# Minibinder mutations against a ribonuclease P protein

The target is the ribonuclease P protein component from Hyphomicrobiales.

Target sequence: MPPEHPVRLTKRSEYLEVARGARTPRRGFLLQSIARRDGRSAEPDAAAPPRFGFTVTKKIGNAVERNRIRRRLKEAVRLEGAAAARPGTDHVLVGRRAALTQPFAELVADVVGAVRDPGGEGGGRGGRGARKRPVDG

Starting binder sequence: QSWEERFEKRLTSIAKKMSGEEKKKFFERLLDDESYSKAQSNIIMSLYTKVMILYGPDDEIFGFDQ

This is the structural model for those sequences.
Amino acid sequence: MPPEHPVRLTKRSEYLEVARGARTPRRGFLLQSIARRDGRSAEPDAAAPPRFGFTVTKKIGNAVERNRIRRRLKEAVRLEGAAAARPGTDHVLVGRRAALTQPFAELVADVVGAVRDPGGEGGGRGGRGARKRPVDG
Amino acid sequence: QSWEERFEKRLTSIAKKMSGEEKKKFFERLLDDESYSKAQSNIIMSLYTKVMILYGPDDEIFGFDQ
């Protein structure tokens, strides 16, 4: 049996909220991700499945090329990415032209890595490199 | 404010008076500009994505789901 289809984002407002979250750039896509908040409990709903959206803009290619990029990203998420993603987290994969031709195994590995460790910003600066946690832990 | 927030606000301010189509073209040009650092380019991509979500056609946002 193939893996279940991942839950999709269905509203522009959901995409906009994810765009406020962490950015995780890769060769074939830019991952945007954010933890959902449930106002009723004030805690993330850790039981909720991760959700995914996909955007591939006209700048990237023609309709055939864009459909291929979207399909490859959807496949990478369905096959391995969704299982690797944190529950209660929303994701948008913004396609890049390299996803047309990037070897699929590498694209999958990139998706898995990005969803496991979001927030790897490309700036090279250690602006948020303070990894020390409070002692009271 | 971080330099990222200032850069993001600066670009948002420049684009504020533009139509949706003008915003798309503006950010597309910035994405093609190799003078920006990787960190700047990722911020530009994030801003462009917001513009495309706000103004882009449904097939780019939701895809051709079957």

All structures here are computed, so every effect on binding is a prediction rather than a measurement.

## Variant 1

Does Ile53→Val reduce how well the binder holds onto the target?

Prediction: No, the hold is about the same. In the binder's third helix, both residues touch target Tyr15 and Leu16 and make a backbone hydrogen bond to Arg12. The shorter valine gives up nonpolar contact with Arg12, apparently at little cost. The starting design remains the current lead.

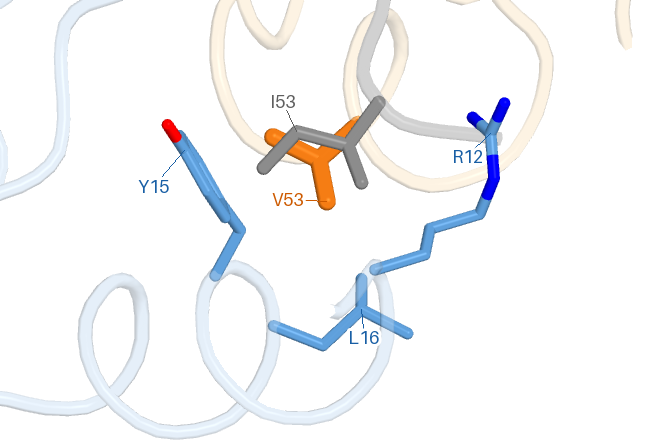
Binder Ile53→Val beside target Arg12, Tyr15 and Leu16, with the old side chain gray, the new one orange and target residues blue. These views use one predicted model apiece and draw its polar contacts as dashes; the discussion ignores those that don't recur across predictions.

## Variant 2

Would Gly56→Ser disrupt binding to the target?

Prediction: No, it enhances binding. This loop position keeps its backbone hydrogen bond to target Arg12. Elsewhere, binder Ser46 gains a hydrogen bond to target Gln32, while binder Thr49 and Lys50 meet target Thr55 and Leu16, respectively. Serine is less flexible than glycine and may steady the end of the third helix. This variant becomes the current lead.

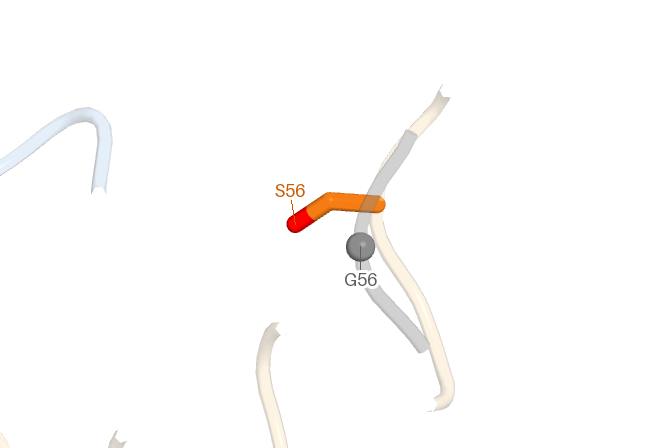
Binder Gly56→Ser, with no target residue near enough to draw.

## Variant 3

Is binding enhanced by Lys38→Glu?

Prediction: No, it is greatly diminished. Neither residue keeps in touch with the target from this third-helix position. Farther along, binder Phe62 loses a backbone hydrogen bond to target Arg70, and binder Gly63 gains one to target Lys74. That exchange hardly explains so large a drop, but added negative charge evidently does not always suit a basic target. Lys38 stays.

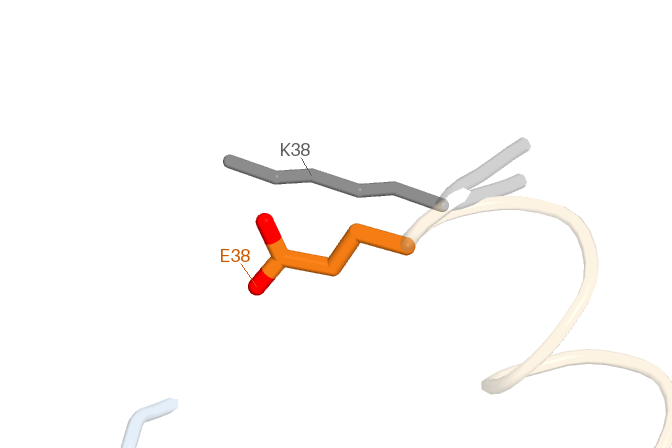
Binder Lys38→Glu, with no target residue in drawing range.

## Variant 4

Does Ile43→Lys + Ser46→Ala + Glu60→Lys + Ile61→Thr improve recognition of the target?

Prediction: No, recognition worsens sharply, and the binder cannot be placed reliably. In the current lead, binder Glu60 forms a salt bridge with target Lys58, and Ile61 rests against target Thr55. Binder Ser46 hydrogen-bonds to target Gln32, while Ile43 grazes target Arg23. Two new lysines near positive residues could cause repulsion, though no mutation is tested alone. All four are discarded.

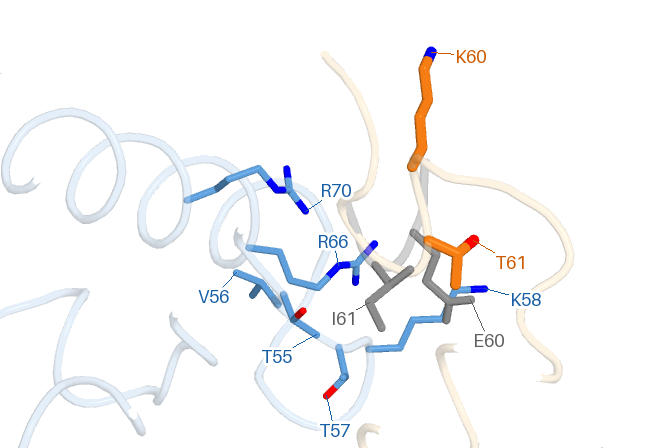
Binder Ile61→Thr and Glu60→Lys near target Thr55, Val56, Lys58 and Arg70.

## Variant 5

Does Asp32→Glu + Ile53→Phe + Leu54→Ala + Asp58→Tyr loosen the binder's hold?

Prediction: Yes, the hold is greatly reduced, with no dependable binding arrangement. In the current lead, binder Asp32 and Asp58 form salt bridges with target Lys59 and Arg12, respectively, while binder Ile53 and Leu54 cover target Leu16. Tyrosine removes one charge partner and alanine removes nonpolar bulk. Either could matter, but the effects cannot be separated. The current lead is unchanged.

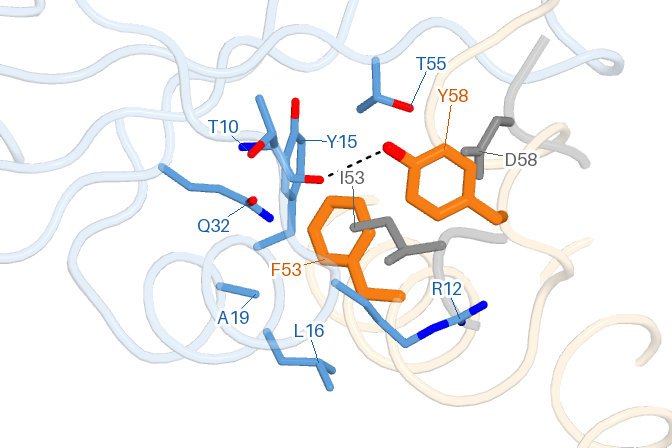
Binder Ile53→Phe and Asp58→Tyr around target Arg12, Tyr15, Leu16 and Ala19.

## Variant 6

Would Ser46→Leu + Thr49→Tyr + Ile53→Tyr + Ile61→Asn disrupt binding?

Prediction: Yes, severely, leaving the binder's position uncertain. In the current lead, binder Thr49, Ile53 and Ile61 all meet target Thr55, and binder Ser46 hydrogen-bonds to target Gln32. Three larger side chains may crowd the third helix against the target's strands, while asparagine replaces a nonpolar contact with a polar group. No single cause is isolated, and none of these mutations is kept.

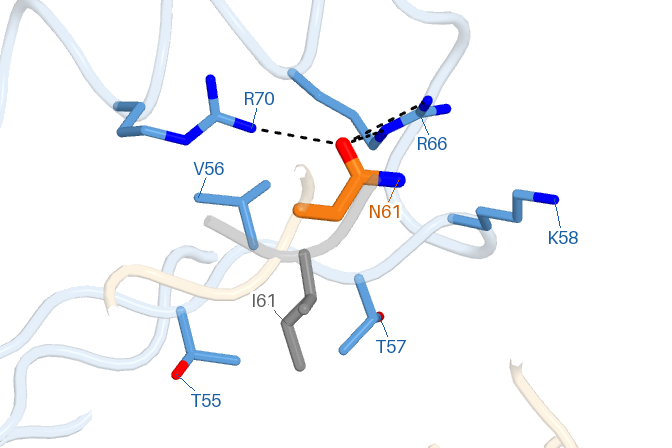
Binder Ile61→Asn near target Thr55, Val56, Thr57 and Arg70.

## Variant 7

Is binding enhanced by Ser46→Ala + Tyr48→Ser + Leu54→Ile + Asp59→Phe?

Prediction: No, it is diminished. Binder Ala46 trades the hydrogen bond to target Gln32 for contact with Arg23, and binder Ser48 loses the tyrosine's contacts with target Thr57 and Lys59. Binder Ile54 still meets target Leu16, and Phe59 reaches target Thr55 and Thr57. The binder shifts, however, drawing its Thr49 and Ile53 off target Thr55. The new contacts may not repay that poorer fit. The current lead stands.

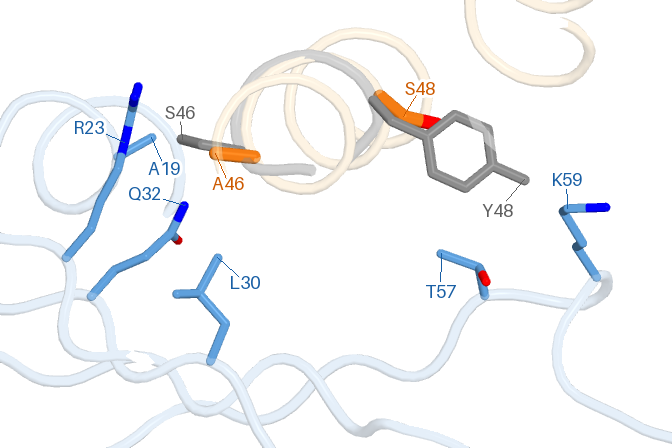
Binder Ser46→Ala and Tyr48→Ser near target Arg23, Gln32, Thr57 and Lys59.

## Variant 8

Does Leu31→Gln + Ser46→Ala + Tyr48→Met + Ile53→Phe improve recognition of the target?

Prediction: Yes, recognition improves. Binder Phe53 keeps the backbone hydrogen bond to target Arg12 and, while giving up nonpolar contact there, spans Tyr15, Leu16, Thr55 and now Ala19. Binder Gln31 stays against target Lys59, Ala46 moves from target Gln32 to Arg23, and Met48 lacks the tyrosine's steady contacts.

The aromatic ring may fill this largely nonpolar patch better, but the credit belongs to the set: Phe53 and Ala46 each also appear in earlier variants that fare worse. All four mutations enter the current lead.

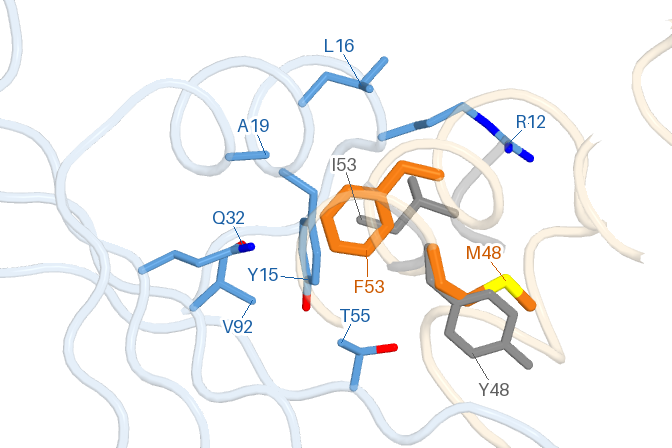
Binder Ile53→Phe and Tyr48→Met, shown with target Arg12, Tyr15, Leu16, Ala19 and Thr55.

## Variant 9

Does Lys24→Met reduce the binder's hold?

Prediction: Yes, the hold is reduced. Neither residue makes lasting target contact from the second helix, yet the binder shifts. Its Asp58 switches salt-bridge partners from target Arg12 to Lys58, its Asp59 pairs with target Arg12, and its Glu60 leaves target Lys58 for Arg66. Binder Met52 also loses target Thr55. The effect seems indirect, and the contacts do not reveal its origin. Lys24 is retained.

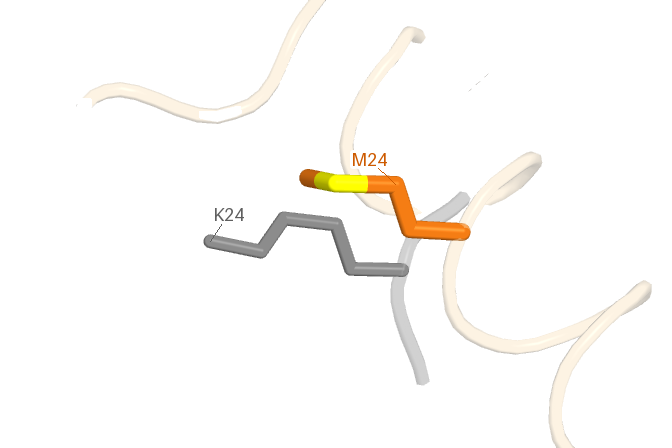
Binder Lys24→Met, with no target residue close enough to show.

## Variant 10

Would Met45→Leu disrupt binding?

Prediction: No, it enhances binding. From the third helix, both side chains lie against target Leu30, Val94 and Arg96. Since the partners are unchanged, the gain may come from shape: branched, less flexible leucine could sit more snugly on this patch and lose less freedom on binding. Leu45 joins the current lead.

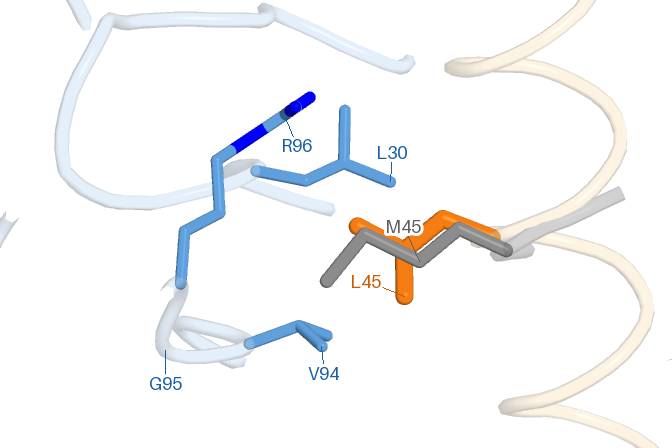
Binder Met45→Leu against target Leu30, Val94 and Arg96.

## Variant 11

Is binding enhanced by Asn42→Pro?

Prediction: No, it is greatly diminished, and no trustworthy complex emerges. Binder Asn42 touches target Pro25 and hydrogen-bonds to Arg96. Proline's side chain cannot make that bond, and its missing backbone NH may also distort the third helix. Asn42 stays.

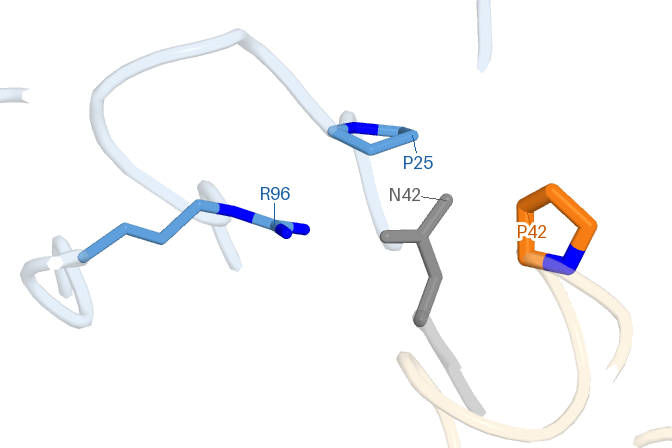
Binder Asn42→Pro near target Pro25 and Arg96, overlaid on the current lead's position.

## Variant 12

Does Ala46→Arg + Phe53→Tyr + Glu60→Gln + Phe62→Leu improve recognition of the target?

Prediction: No, it becomes much worse, with the binder's placement unresolved. Binder Ala46 lies by target Arg23, where another arginine could be repelled, and Gln60 removes a negative charge beside target Lys58. Tyr53 adds a hydroxyl at a largely nonpolar patch, while Leu62 removes the ring that meets target Lys11, Arg12 and Tyr15. Any of these could contribute. The set is dropped.

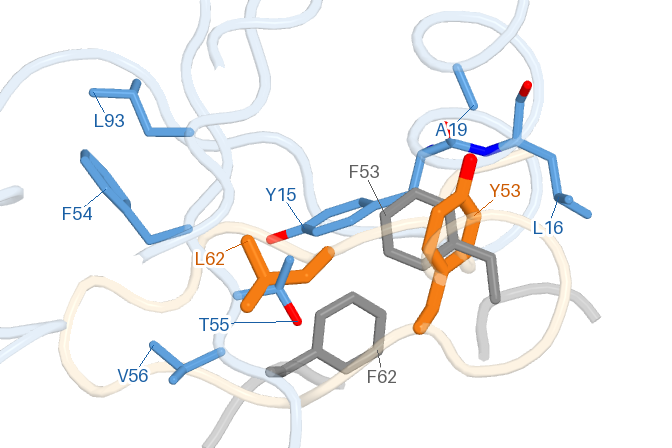
Binder Phe53→Tyr and Phe62→Leu near target Tyr15, Leu16, Ala19 and Thr55, overlaid on the current lead's position.

## Variant 13

Does Glu28→Asp + Leu45→Ala + Lys50→Pro + Tyr55→Trp weaken the binder's hold?

Prediction: Yes, greatly, and the modelled complex is unreliable. In the current lead, binder Glu28 meets target Lys59, Lys50 sits near target Arg23, and Tyr55 only brushes target Arg12. Alanine shortens the side chain covering target Leu30 and Val94, and proline may kink the main contact helix. Both are plausible causes, though neither is isolated. The current lead is kept.

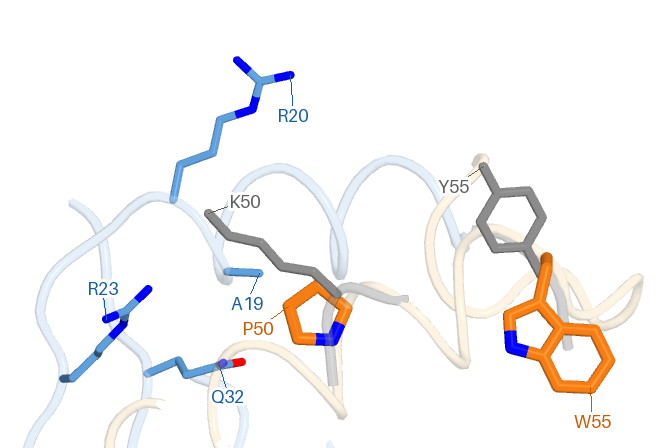
Binder Lys50→Pro and Tyr55→Trp with target Ala19, Arg20, Arg23 and Gln32, overlaid on the current lead's position.

## Variant 14

Would Tyr55→Met disrupt binding?

Prediction: Yes, binding is weaker. Both binder residues make only glancing contact with target Arg12, so the contacts do not explain the loss. Tyrosine may help shape the end of the binder's third helix, and it stays.

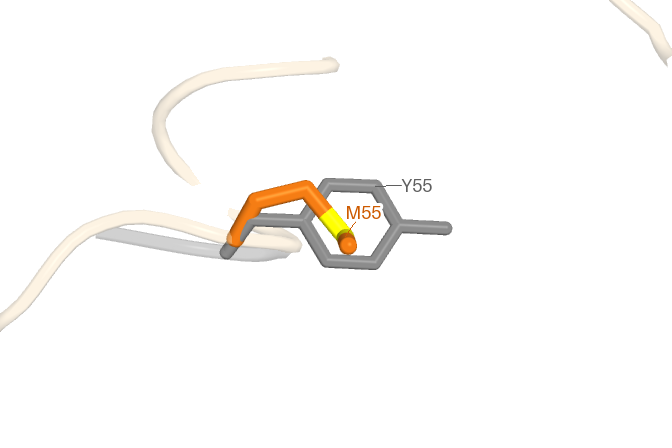
Binder Tyr55→Met, with no target residue near enough to appear.

## Variant 15

Is binding enhanced by Trp3→Ile + Arg6→Tyr + Lys50→Met + Phe53→Gln?

Prediction: No, it falls steeply, leaving no credible placement. Binder Trp3 and Arg6, in the first helix, have no lasting target contacts but might support the fold. Met50 removes a positive charge near target Arg23, while Gln53 puts a polar amide where a ring covers target Tyr15, Leu16 and Ala19. Losing that ring is a reasonable suspect, but it is not tested alone. None of the mutations is adopted.

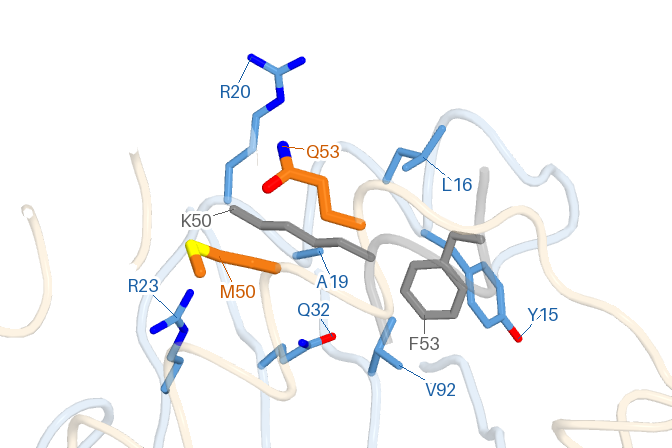
Binder Phe53→Gln and Lys50→Met near target Tyr15, Leu16, Ala19 and Arg23, overlaid on the current lead's position.

## Variant 16

Does Lys50→Tyr improve recognition of the target?

Prediction: No, recognition worsens drastically, and the binder's position is in doubt. Binder Lys50 lies close to the like charge of target Arg23, so removing it might seem helpful. Yet tyrosine fares badly alone, as proline and methionine do in combinations. Lysine may serve a role that its contacts do not show, and it remains.

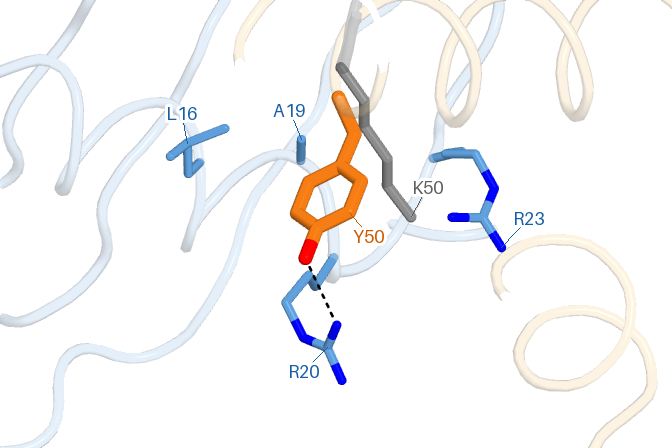
Binder Lys50→Tyr beside target Leu16, Ala19, Arg20 and Arg23.

## What this target wants

The best design is variant 10, carrying Leu31→Gln + Met45→Leu + Ser46→Ala + Tyr48→Met + Ile53→Phe + Gly56→Ser. It is predicted to bind far better than the starting design, with a confidently modelled interface.

Final binder sequence: QSWEERFEKRLTSIAKKMSGEEKKKFFERLQDDESYSKAQSNIILALMTKVMFLYSPDDEIFGFDQ

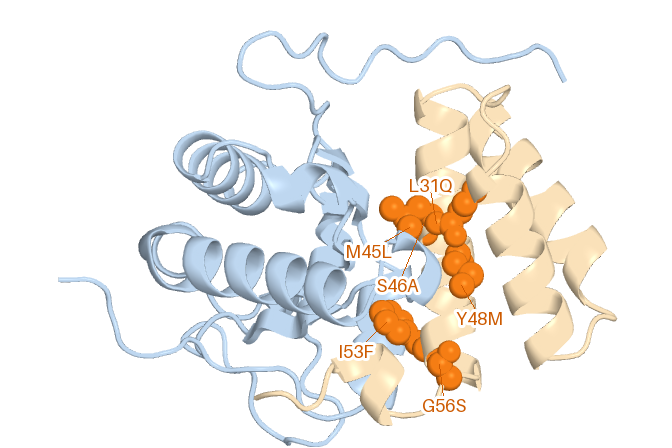
The final complex, with the target pale blue, the binder pale orange and side chains that differ from the start as orange spheres.

The predictions favor a nonpolar face on the binder's third helix. Leucine suits position 45, against target Leu30, Val94 and Arg96. Phe53 and Leu54 cover the patch around target Leu16, although phenylalanine's benefit is seen only in combination. Binder Thr49 meets target Val94, Met48 and Met52 meet target Thr57, and Ile61 and Phe62 add cover at target Arg12 and Tyr15.

Around this face, the favored design places acidic residues opposite particular basic ones: binder Glu8, Asp32, Asp58 and Asp65 pair with target Arg23, Lys59, Arg12 and Lys74, respectively. Binder Asn42 supplies a hydrogen bond to target Arg96, and serine is preferred to glycine at loop position 56.

The predictions argue against proline in the third helix and against tyrosine at position 50. More tentatively, since these changes come only in combinations, they disfavor polar groups at 53 and 61 and loss of the acids at 58 and 60. They also favor keeping binder Lys24, Lys38 and Tyr55, whose replacement weakens modelled binding despite little or no direct contact with the target.